# Variants of a minibinder against a PadR family regulator

The target was a bacterial PadR family transcriptional regulator.

Target sequence: MAILSSDVLRGHVEAIILNSLSDGKKYGYEIRGFIESKSKGLYKPNEQSVYSALHRMEGCGYIKGNWGDERMGATRKYYEMTEEGKAMLENKRTEWEAAKMVIDALLSRD

Starting binder sequence: QSRKEEIEKYVDIGYKELYIENLKREDLDEFFKDTGRYAPKELADRFLKKVKASKGLSKEEKKKVLYELFEEVYDHMEKELEEDLEEENQ

A model of the two together, with the target as the first chain:
Amino acid sequence: MAILSSDVLRGHVEAIILNSLSDGKKYGYEIRGFIESKSKGLYKPNEQSVYSALHRMEGCGYIKGNWGDERMGATRKYYEMTEEGKAMLENKRTEWEAAKMVIDALLSRD
Amino acid sequence: QSRKEEIEKYVDIGYKELYIENLKREDLDEFFKDTGRYAPKELADRFLKKVKASKGLSKEEKKKVLYELFEEVYDHMEKELEEDLEEENQ
């Protein structure tokens, strides 16, 4: 299993977060849990990276934050993709497929 | 939503949830996690101290204290975005 440096996934955190929202709205802790679970623990983004990305994407209109009416006295923010976010995710998926092909060719031992 | 409107929302929530008896650092950390905010250790420590120090102030003065603190948090998170953009552009 290759060692995964912190820089390998930089630039993909936004797309990964958008993908976590594909099946519905999530609180920030659920987004982090999705990433850890789906990556089987190989990627554990720090809190700063996740919340900064959420902040950026909210400002860009790719996600929308809403306030949950949870239990008494505790307010939680959840997120869901906008239509613009869905389009961005599809663009990122297409771009990643192209990047895989290029990187595989350029890193080939043959 | 404008930055001002967002910060005012955080102030309203913070006023209800952070002006509690025996506020501890872990309560503030939970608030940040629940509301999608992040502050580094030094800012969070100062945040906690200022909220505790303002306990005896009027409601309006407490909200002014919170407003300034959430502006600092917002600035920090904005600075992270600027650094990420600079790295992408190289």
């Amino acid at each position: 299993m290759a060692i995964l440096s912190s820089d390998v996934l930089r630039g993909h955190v936004e797309a990964i977060i958008l993908n976590s929202l594909s099946d519905g709205k999530k609180y920030g802790y659920e987004i982090r849990g999705f990433i850890e679970s789906k990556s089987k623990g190989l990627y554990k983004p720090n809190e700063q990276s996740v919340y900064s990305a959420l902040h950026r994407m909210e400002g860009c209109g790719y996600i929308k934050g809403n306030w949950g009416d949870e239990r008494m006295g505790a307010t939680r923010k959840y997120y869901e993709m906008t239509e613009e976010g869905k389009a961005m995710l599809e663009n990122k998926r297409t771009e990643w497929e192209a990047a895989k092909m290029v990187i595989d060719a350029l890193l080939s031992r043959d | 939503q404008s930055r001002k409107e967002e910060i005012e929302k955080y102030v309203d929530i913070g006023y209800k949830e952070l002006y509690i008896e025996n506020l501890k650092r872990e309560d503030l950390d939970e608030f940040f996690k629940d509301t999608g905010r992040y502050a580094p250790k030094e800012l969070a420590d100062r945040f906690l101290k200022k909220v505790k120090a303002s306990k005896g102030l009027s409601k309006e003065e407490k909200k002014k204290v919170l407003y300034e603190l959430f502006e600092e948090v917002y600035d920090h998170m904005e600075k992270e975005l600027e650094e990420d953009l600079e790295e992408e552009n190289q």

Every structure and binding outcome described here was predicted by computation, not measured.

Round 1. Following L81A, predicted affinity increased relative to the starting design. Binder position 81, in helix 4, rested against target R56 as either leucine or alanine, while binder Y38 lost its contact with target E47. The smaller side chain may have let helix 4 settle more comfortably against the target. L81A was carried forward as the running best.

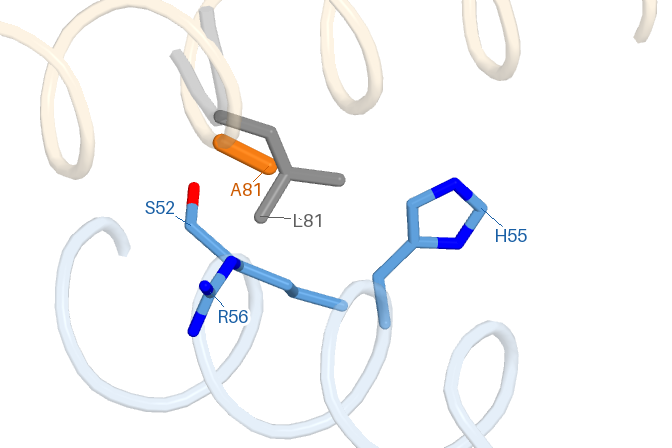
L81A beside target S52, H55 and R56, with the old side chain in gray, the new one in orange and target residues in blue. The close-ups each come from a single predicted structure, whose polar contacts are dashed; the text goes by what most predictions agree on, which may be fewer bonds.

Round 2. A81E made the binder inferior to the running best in predicted binding. The glutamate still touched target R56 and added packing and a hydrogen bond with target H55. Elsewhere, binder Y38 gained contact with target Y51 and S52, but the hydrogen bonds from binder Y38 to target Q48 and binder Y10 to target K77 disappeared. Accommodating a longer side chain may have shifted the wider interface. A81 stayed.

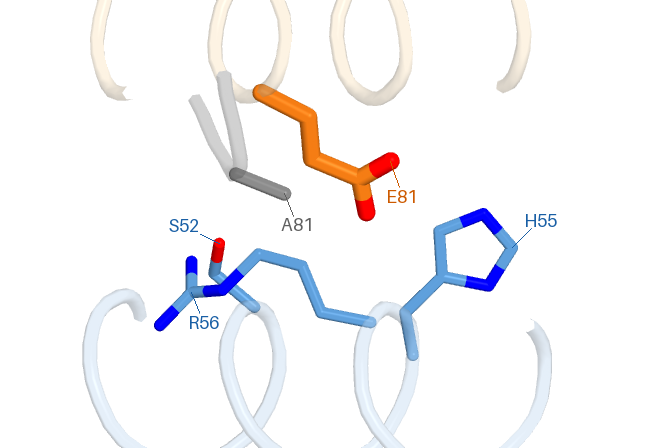
A81E with target S52, H55 and R56.

Round 3. T35F+L85E was predicted to give a far looser binder than the running best. Binder T35, in helix 2, had lain against target W67, and binder L85, in helix 4, against target R56. The variant could not be placed reliably on the target. Crowding by phenylalanine or loss of leucine's packing could have been responsible, and neither mutation was kept.

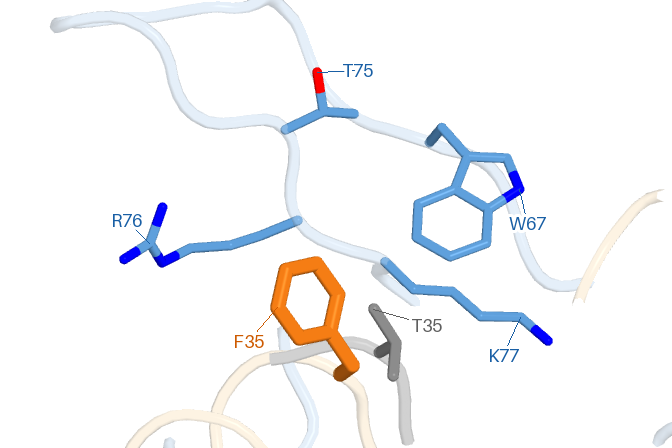
T35F with target W67, T75, R76 and K77.

Round 4. Once I13K+E42P was introduced, the modelled binder held the target far more loosely. Binder I13, in helix 1, had packed against target W67 and T75, whereas binder E42, in helix 3, had no consistent target partner. No dependable binding mode emerged. Lysine put a charge into a nonpolar contact and proline could have disrupted helix 3, but their effects were not separated. Both were dropped.

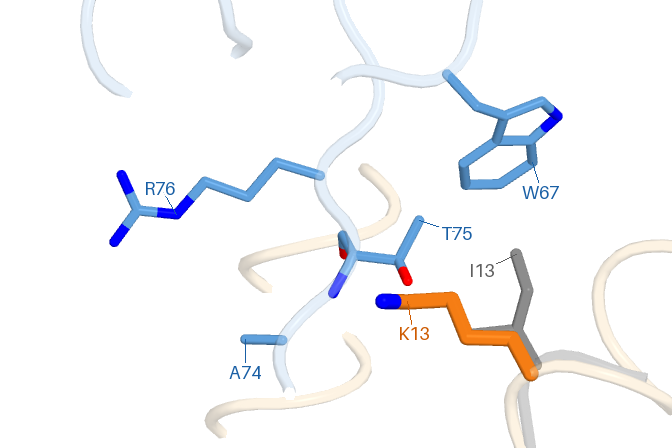
I13K laid onto the earlier design's pose, with target W67, A74, T75 and R76.

Round 5. Following E78D+E80L, both in helix 4, the binder was predicted to bind more strongly. Binder D78 preserved the hydrogen bond to target H55, though not the glutamate's packing. Binder L80 gave up a hydrogen bond to target Q48 and lay against both Q48 and S52, while binder R37 gained a hydrogen bond to target H55. A shorter acid and a nonpolar neighbor may have fitted this target helix better, although neither could be credited alone. Both joined L81A in the running best.

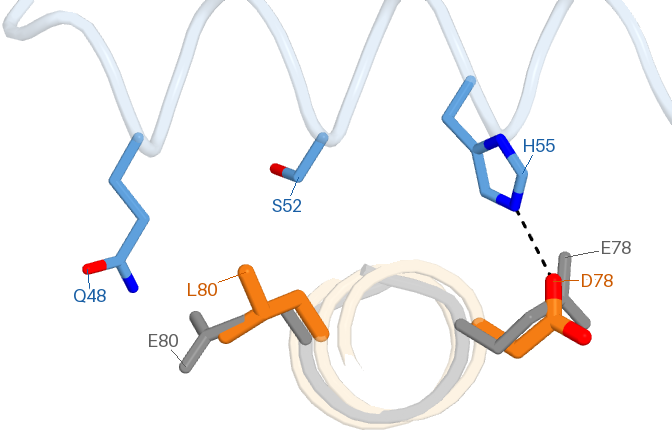
E78D+E80L with target Q48, S52 and H55.

Round 6. The E6M variant looked like a far worse binder than the running best in the predictions. Binder E6, in helix 1, had no persistent target contact in the running best, and the variant's position on the target was uncertain, so the contacts did not explain the loss. E6 was retained.

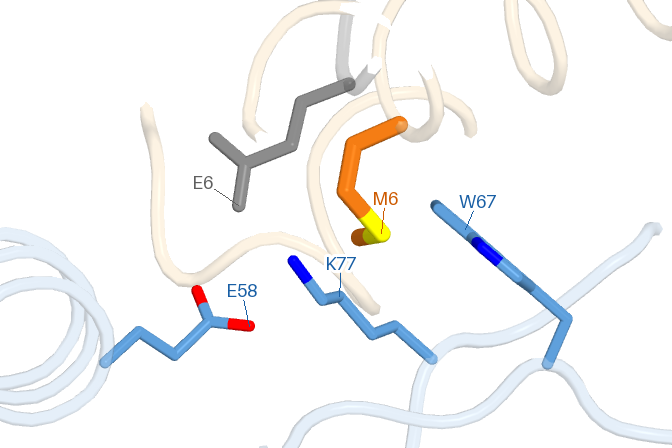
E6M laid onto the earlier design's pose, with target E58, W67 and K77.

Round 7. After D34H, computed affinity remained near that of the running best. Binder position 34, in helix 2, lost its salt bridge to target R76 but kept its packing there and its backbone-to-backbone hydrogen bond with target K77. Meanwhile, binder D84 replaced binder L85 in packing against target R56. The charge at position 34 therefore seemed dispensable, but the mutation was not carried forward.

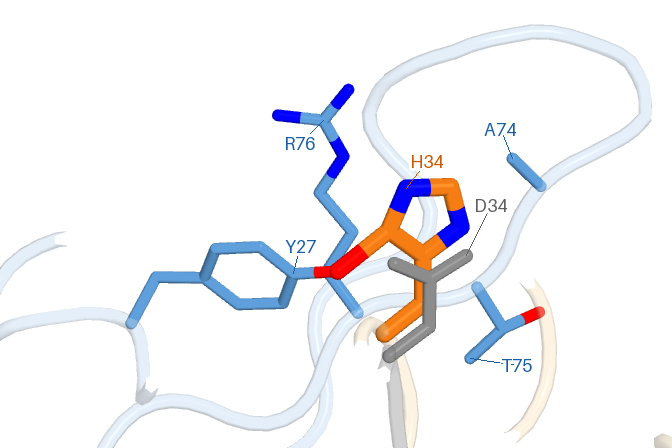
D34H with target Y27, A74, T75 and R76.

Round 8. Y38H made the binder far inferior to the running best in modelled binding. Binder Y38, in the loop after helix 2, had both packed against and hydrogen-bonded to target Q48. The variant yielded no trustworthy arrangement of the complex. Histidine's smaller ring may have lacked the reach of tyrosine and its hydroxyl. Y38 stayed.

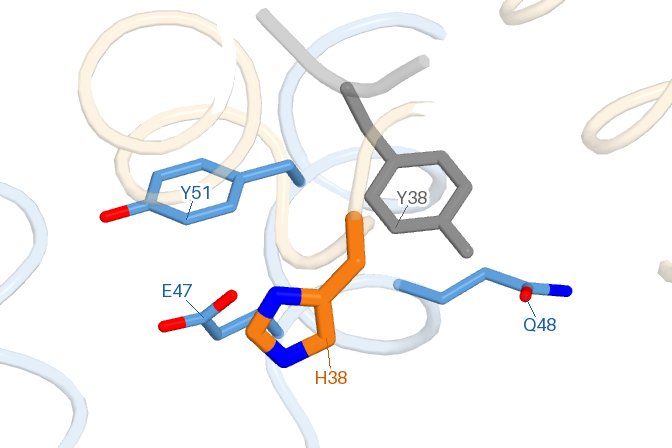
Y38H laid onto the earlier design's pose, with target E47, Q48 and Y51.

Round 9. G36M was expected to make a much looser binder than the running best. Binder G36, in the same loop, had only grazed target Y51 and Y79, and the variant had no well-defined placement. There may have been no room for a side chain, or the loop may have needed a backbone shape that favors glycine. G36 was kept.

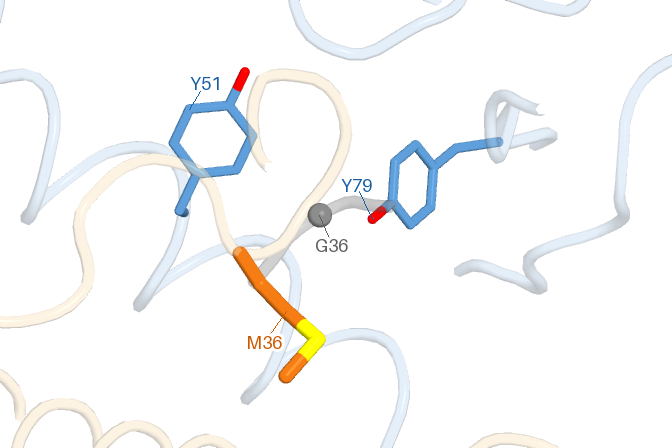
G36M with target Y51 and Y79.

Round 10. With L69G in place, the binder was predicted to bind about as before. Binder position 69, in helix 4, made no lasting target contact as either residue. Glycine generally destabilizes helices, but no such cost showed in this binding prediction. The running best was unchanged.

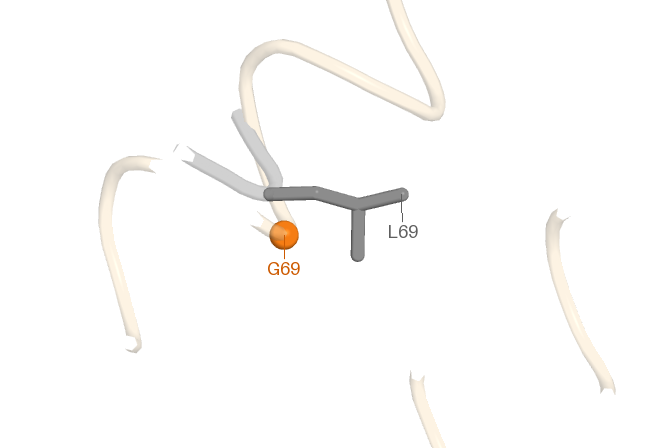
L69G, with no target residue close enough to be drawn.

Round 11. Following K16E, the modelled binder bound about as strongly as before. Neither lysine nor glutamate at this position in binder helix 1 engaged the target consistently, which probably explained why the charge reversal mattered little. K16 stayed.

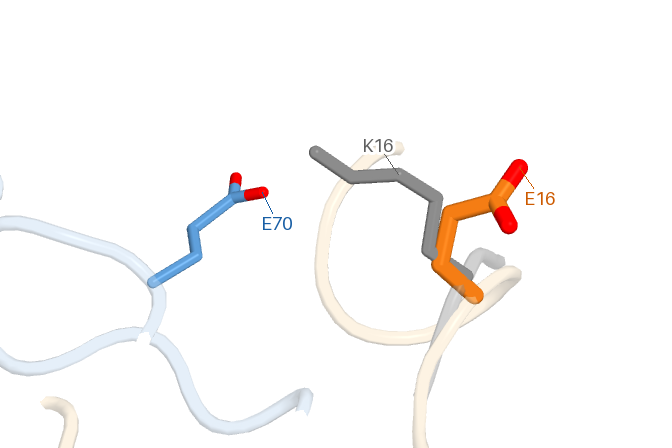
K16E with target E70.

Round 12. The L85I variant looked neither better nor worse than the running best in predicted binding. Isoleucine in binder helix 4 leaned on target R56 as leucine had, suggesting that either branched nonpolar side chain could serve. L85 was retained.

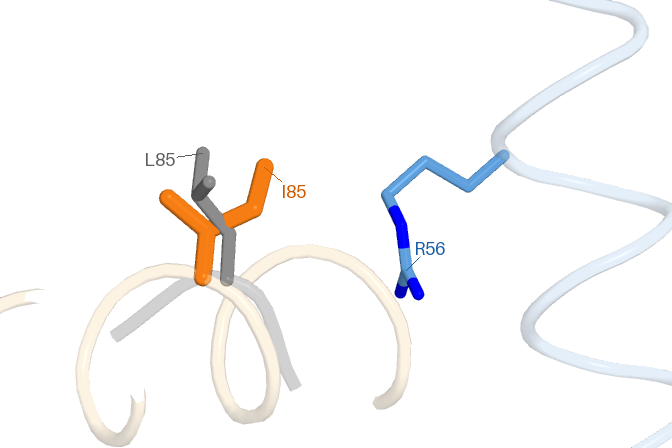
L85I with target R56.

Round 13. Following E88D, predicted affinity was roughly maintained. Near the end of binder helix 4, the shorter acid kept the salt bridge to target R56 and remained near the like-charged target E14. Its contact with target G11 disappeared, as did that of binder L85 with target R56. The preserved charge pairing apparently sufficed, and the running best kept E88.

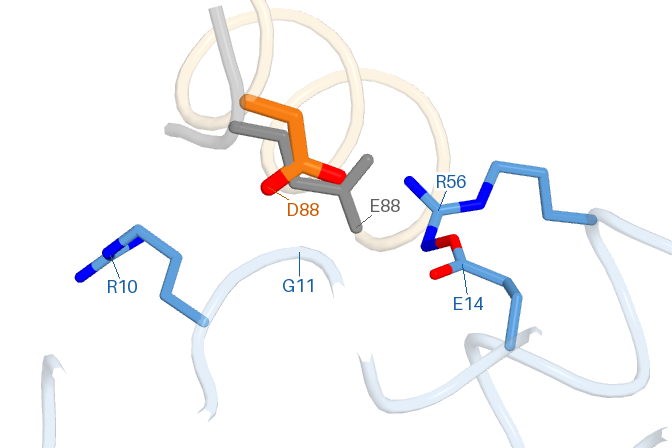
E88D with target R10, G11, E14 and R56.

Round 14. Y38L+A81S left the binder far inferior to the running best in computed binding. Binder L38 touched target E47, Q48 and Y51 but lacked tyrosine's hydrogen bond to Q48. At binder position 81, packing against target R56 gave way to a backbone hydrogen bond. Binder R37 gained a salt bridge to target E58, while binder K33 stopped packing against target E47. Binder E88 lost both its salt bridge to target R56 and its proximity to target E14. Round 8 made the missing tyrosine a plausible cause, but the serine could also have contributed. Neither was kept.

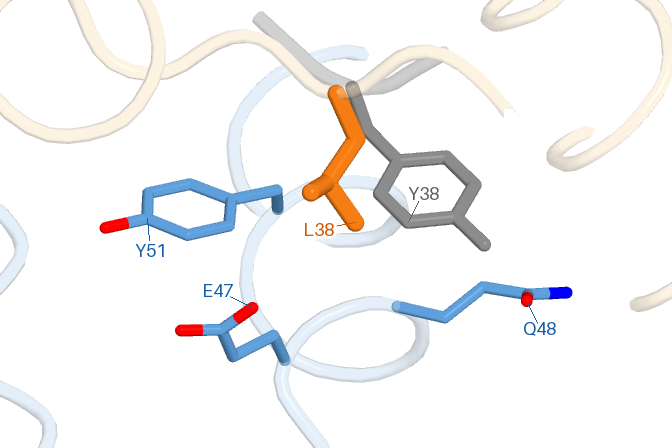
Y38L with target E47, Q48 and Y51.

Round 15. D78S+L85D was predicted to produce a far looser binder than the running best. In helix 4, binder D78 had hydrogen-bonded to target H55 and binder L85 had rested on target R56. The variant could not be positioned with confidence. As in round 3, an acid at position 85 accompanied a large loss, but a second mutation again obscured the cause. Both were discarded.

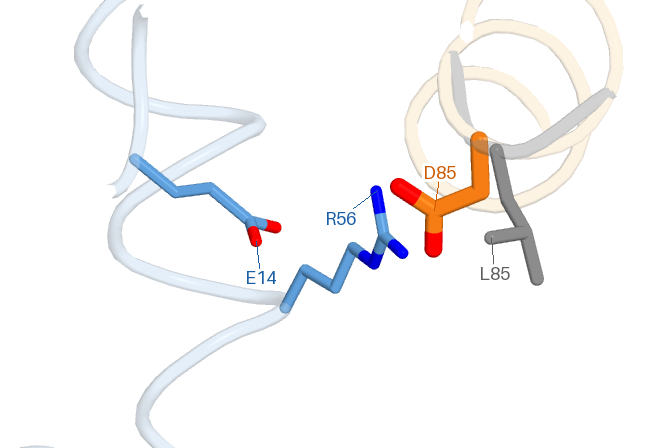
L85D laid onto the earlier design's pose, with target E14 and R56.

Round 16. Once I13Y was introduced, the binder was expected to bind much more loosely. Binder I13 had fitted against target W67 and T75, and no reliable complex was obtained with tyrosine. This single mutation suggested that the site preferred a compact nonpolar side chain, which was also consistent with round 4. I13 stayed.

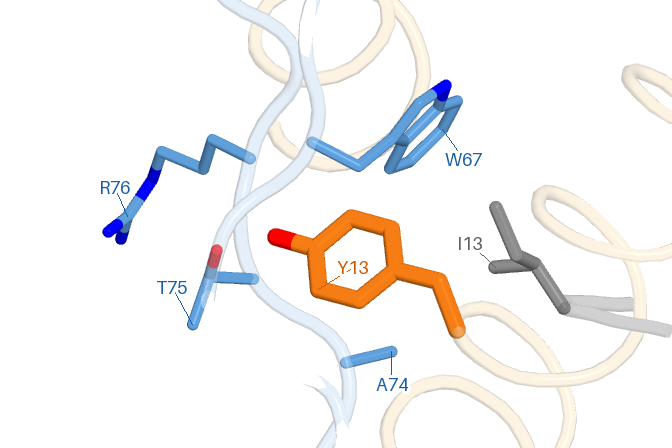
I13Y with target W67, A74, T75 and R76.

Round 17. Following K33R, the binder was predicted to bind the target more strongly. Arginine in binder helix 2 kept lysine's packing and salt bridge with target E47, along with the backbone hydrogen bond to target Y51. Binder Y38 also regained contact with target E47. The broader guanidinium group may have engaged the acid better and helped seat the nearby loop. K33R entered the running best.

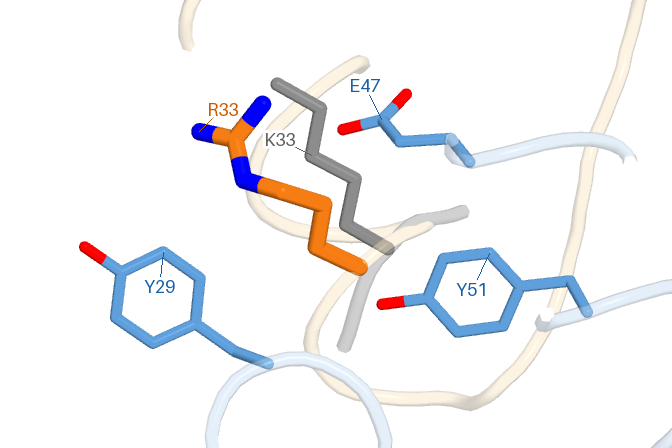
K33R with target Y29, E47 and Y51.

Round 18. The D78N variant looked like a worse binder than the running best in the predictions. Binder N78 still hydrogen-bonded to target H55, so the contacts alone did not account for the decline. Because asparagine is close to aspartate in size but neutral, negative charge beside target H55 may have mattered. D78 was retained.

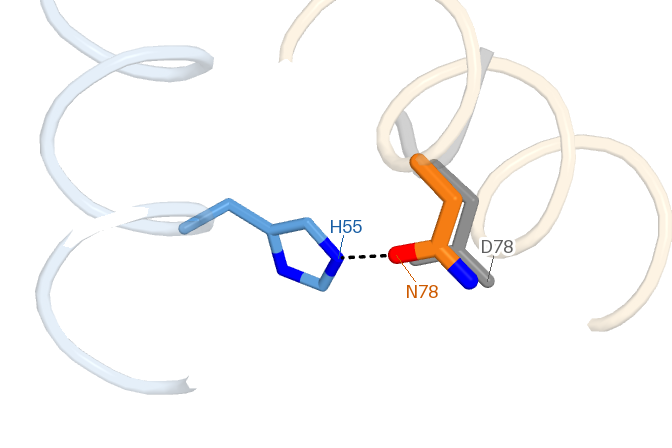
D78N with target H55.

Round 19. After T35N, computed affinity decreased relative to the running best. Binder position 35 exchanged its packing against target W67 for a hydrogen bond to the same residue. Threonine's small, partly nonpolar side chain probably suited the indole better than an amide did. T35 stayed.

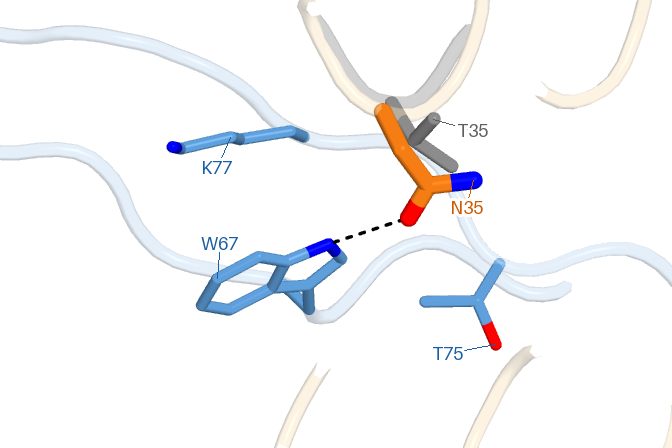
T35N with target W67, T75 and K77.

The overall best design came from round 17 and carried K33R+E78D+E80L+L81A. It was predicted to bind far better than the starting design, with a confidently modelled interface.

Final binder sequence: QSRKEEIEKYVDIGYKELYIENLKREDLDEFFRDTGRYAPKELADRFLKKVKASKGLSKEEKKKVLYELFEEVYDHMDKLAEEDLEEENQ

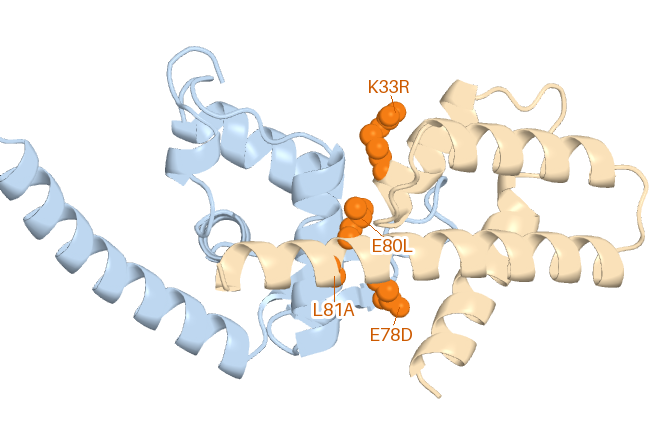
The whole final complex, with the target in pale blue, the binder in pale orange and side chains that differ from the start as orange spheres.

Around target W67 and T75, the predictions favored compact packing from binder I13 and T35, accompanied by binder K9, Y10 and E17. They preferred arginine to lysine at binder position 33, facing target E47, and favored a loop containing G36 and Y38, with the tyrosine hydrogen-bonded to target Q48. Binder position 34 paired with the backbone of target K77 as either aspartate or histidine.

Along binder helix 4, the predictions favored alanine at position 81 beside target R56 and an acid at 78 beside target H55. Leucine at 80, against target Q48 and S52, was favored together with D78. Target R56 was further engaged by binder D84, leucine or isoleucine at 85, and either acid at 88.

The predictions argued against tyrosine at binder position 13, asparagine at 35 or 78, methionine at 6 or 36, histidine at 38 and longer side chains at 81. Lysine at 13, phenylalanine at 35, leucine at 38 and acids at 85 were also suspect, though seen only in paired mutations. An added hydrogen bond did not by itself improve predicted binding when existing contacts were given up.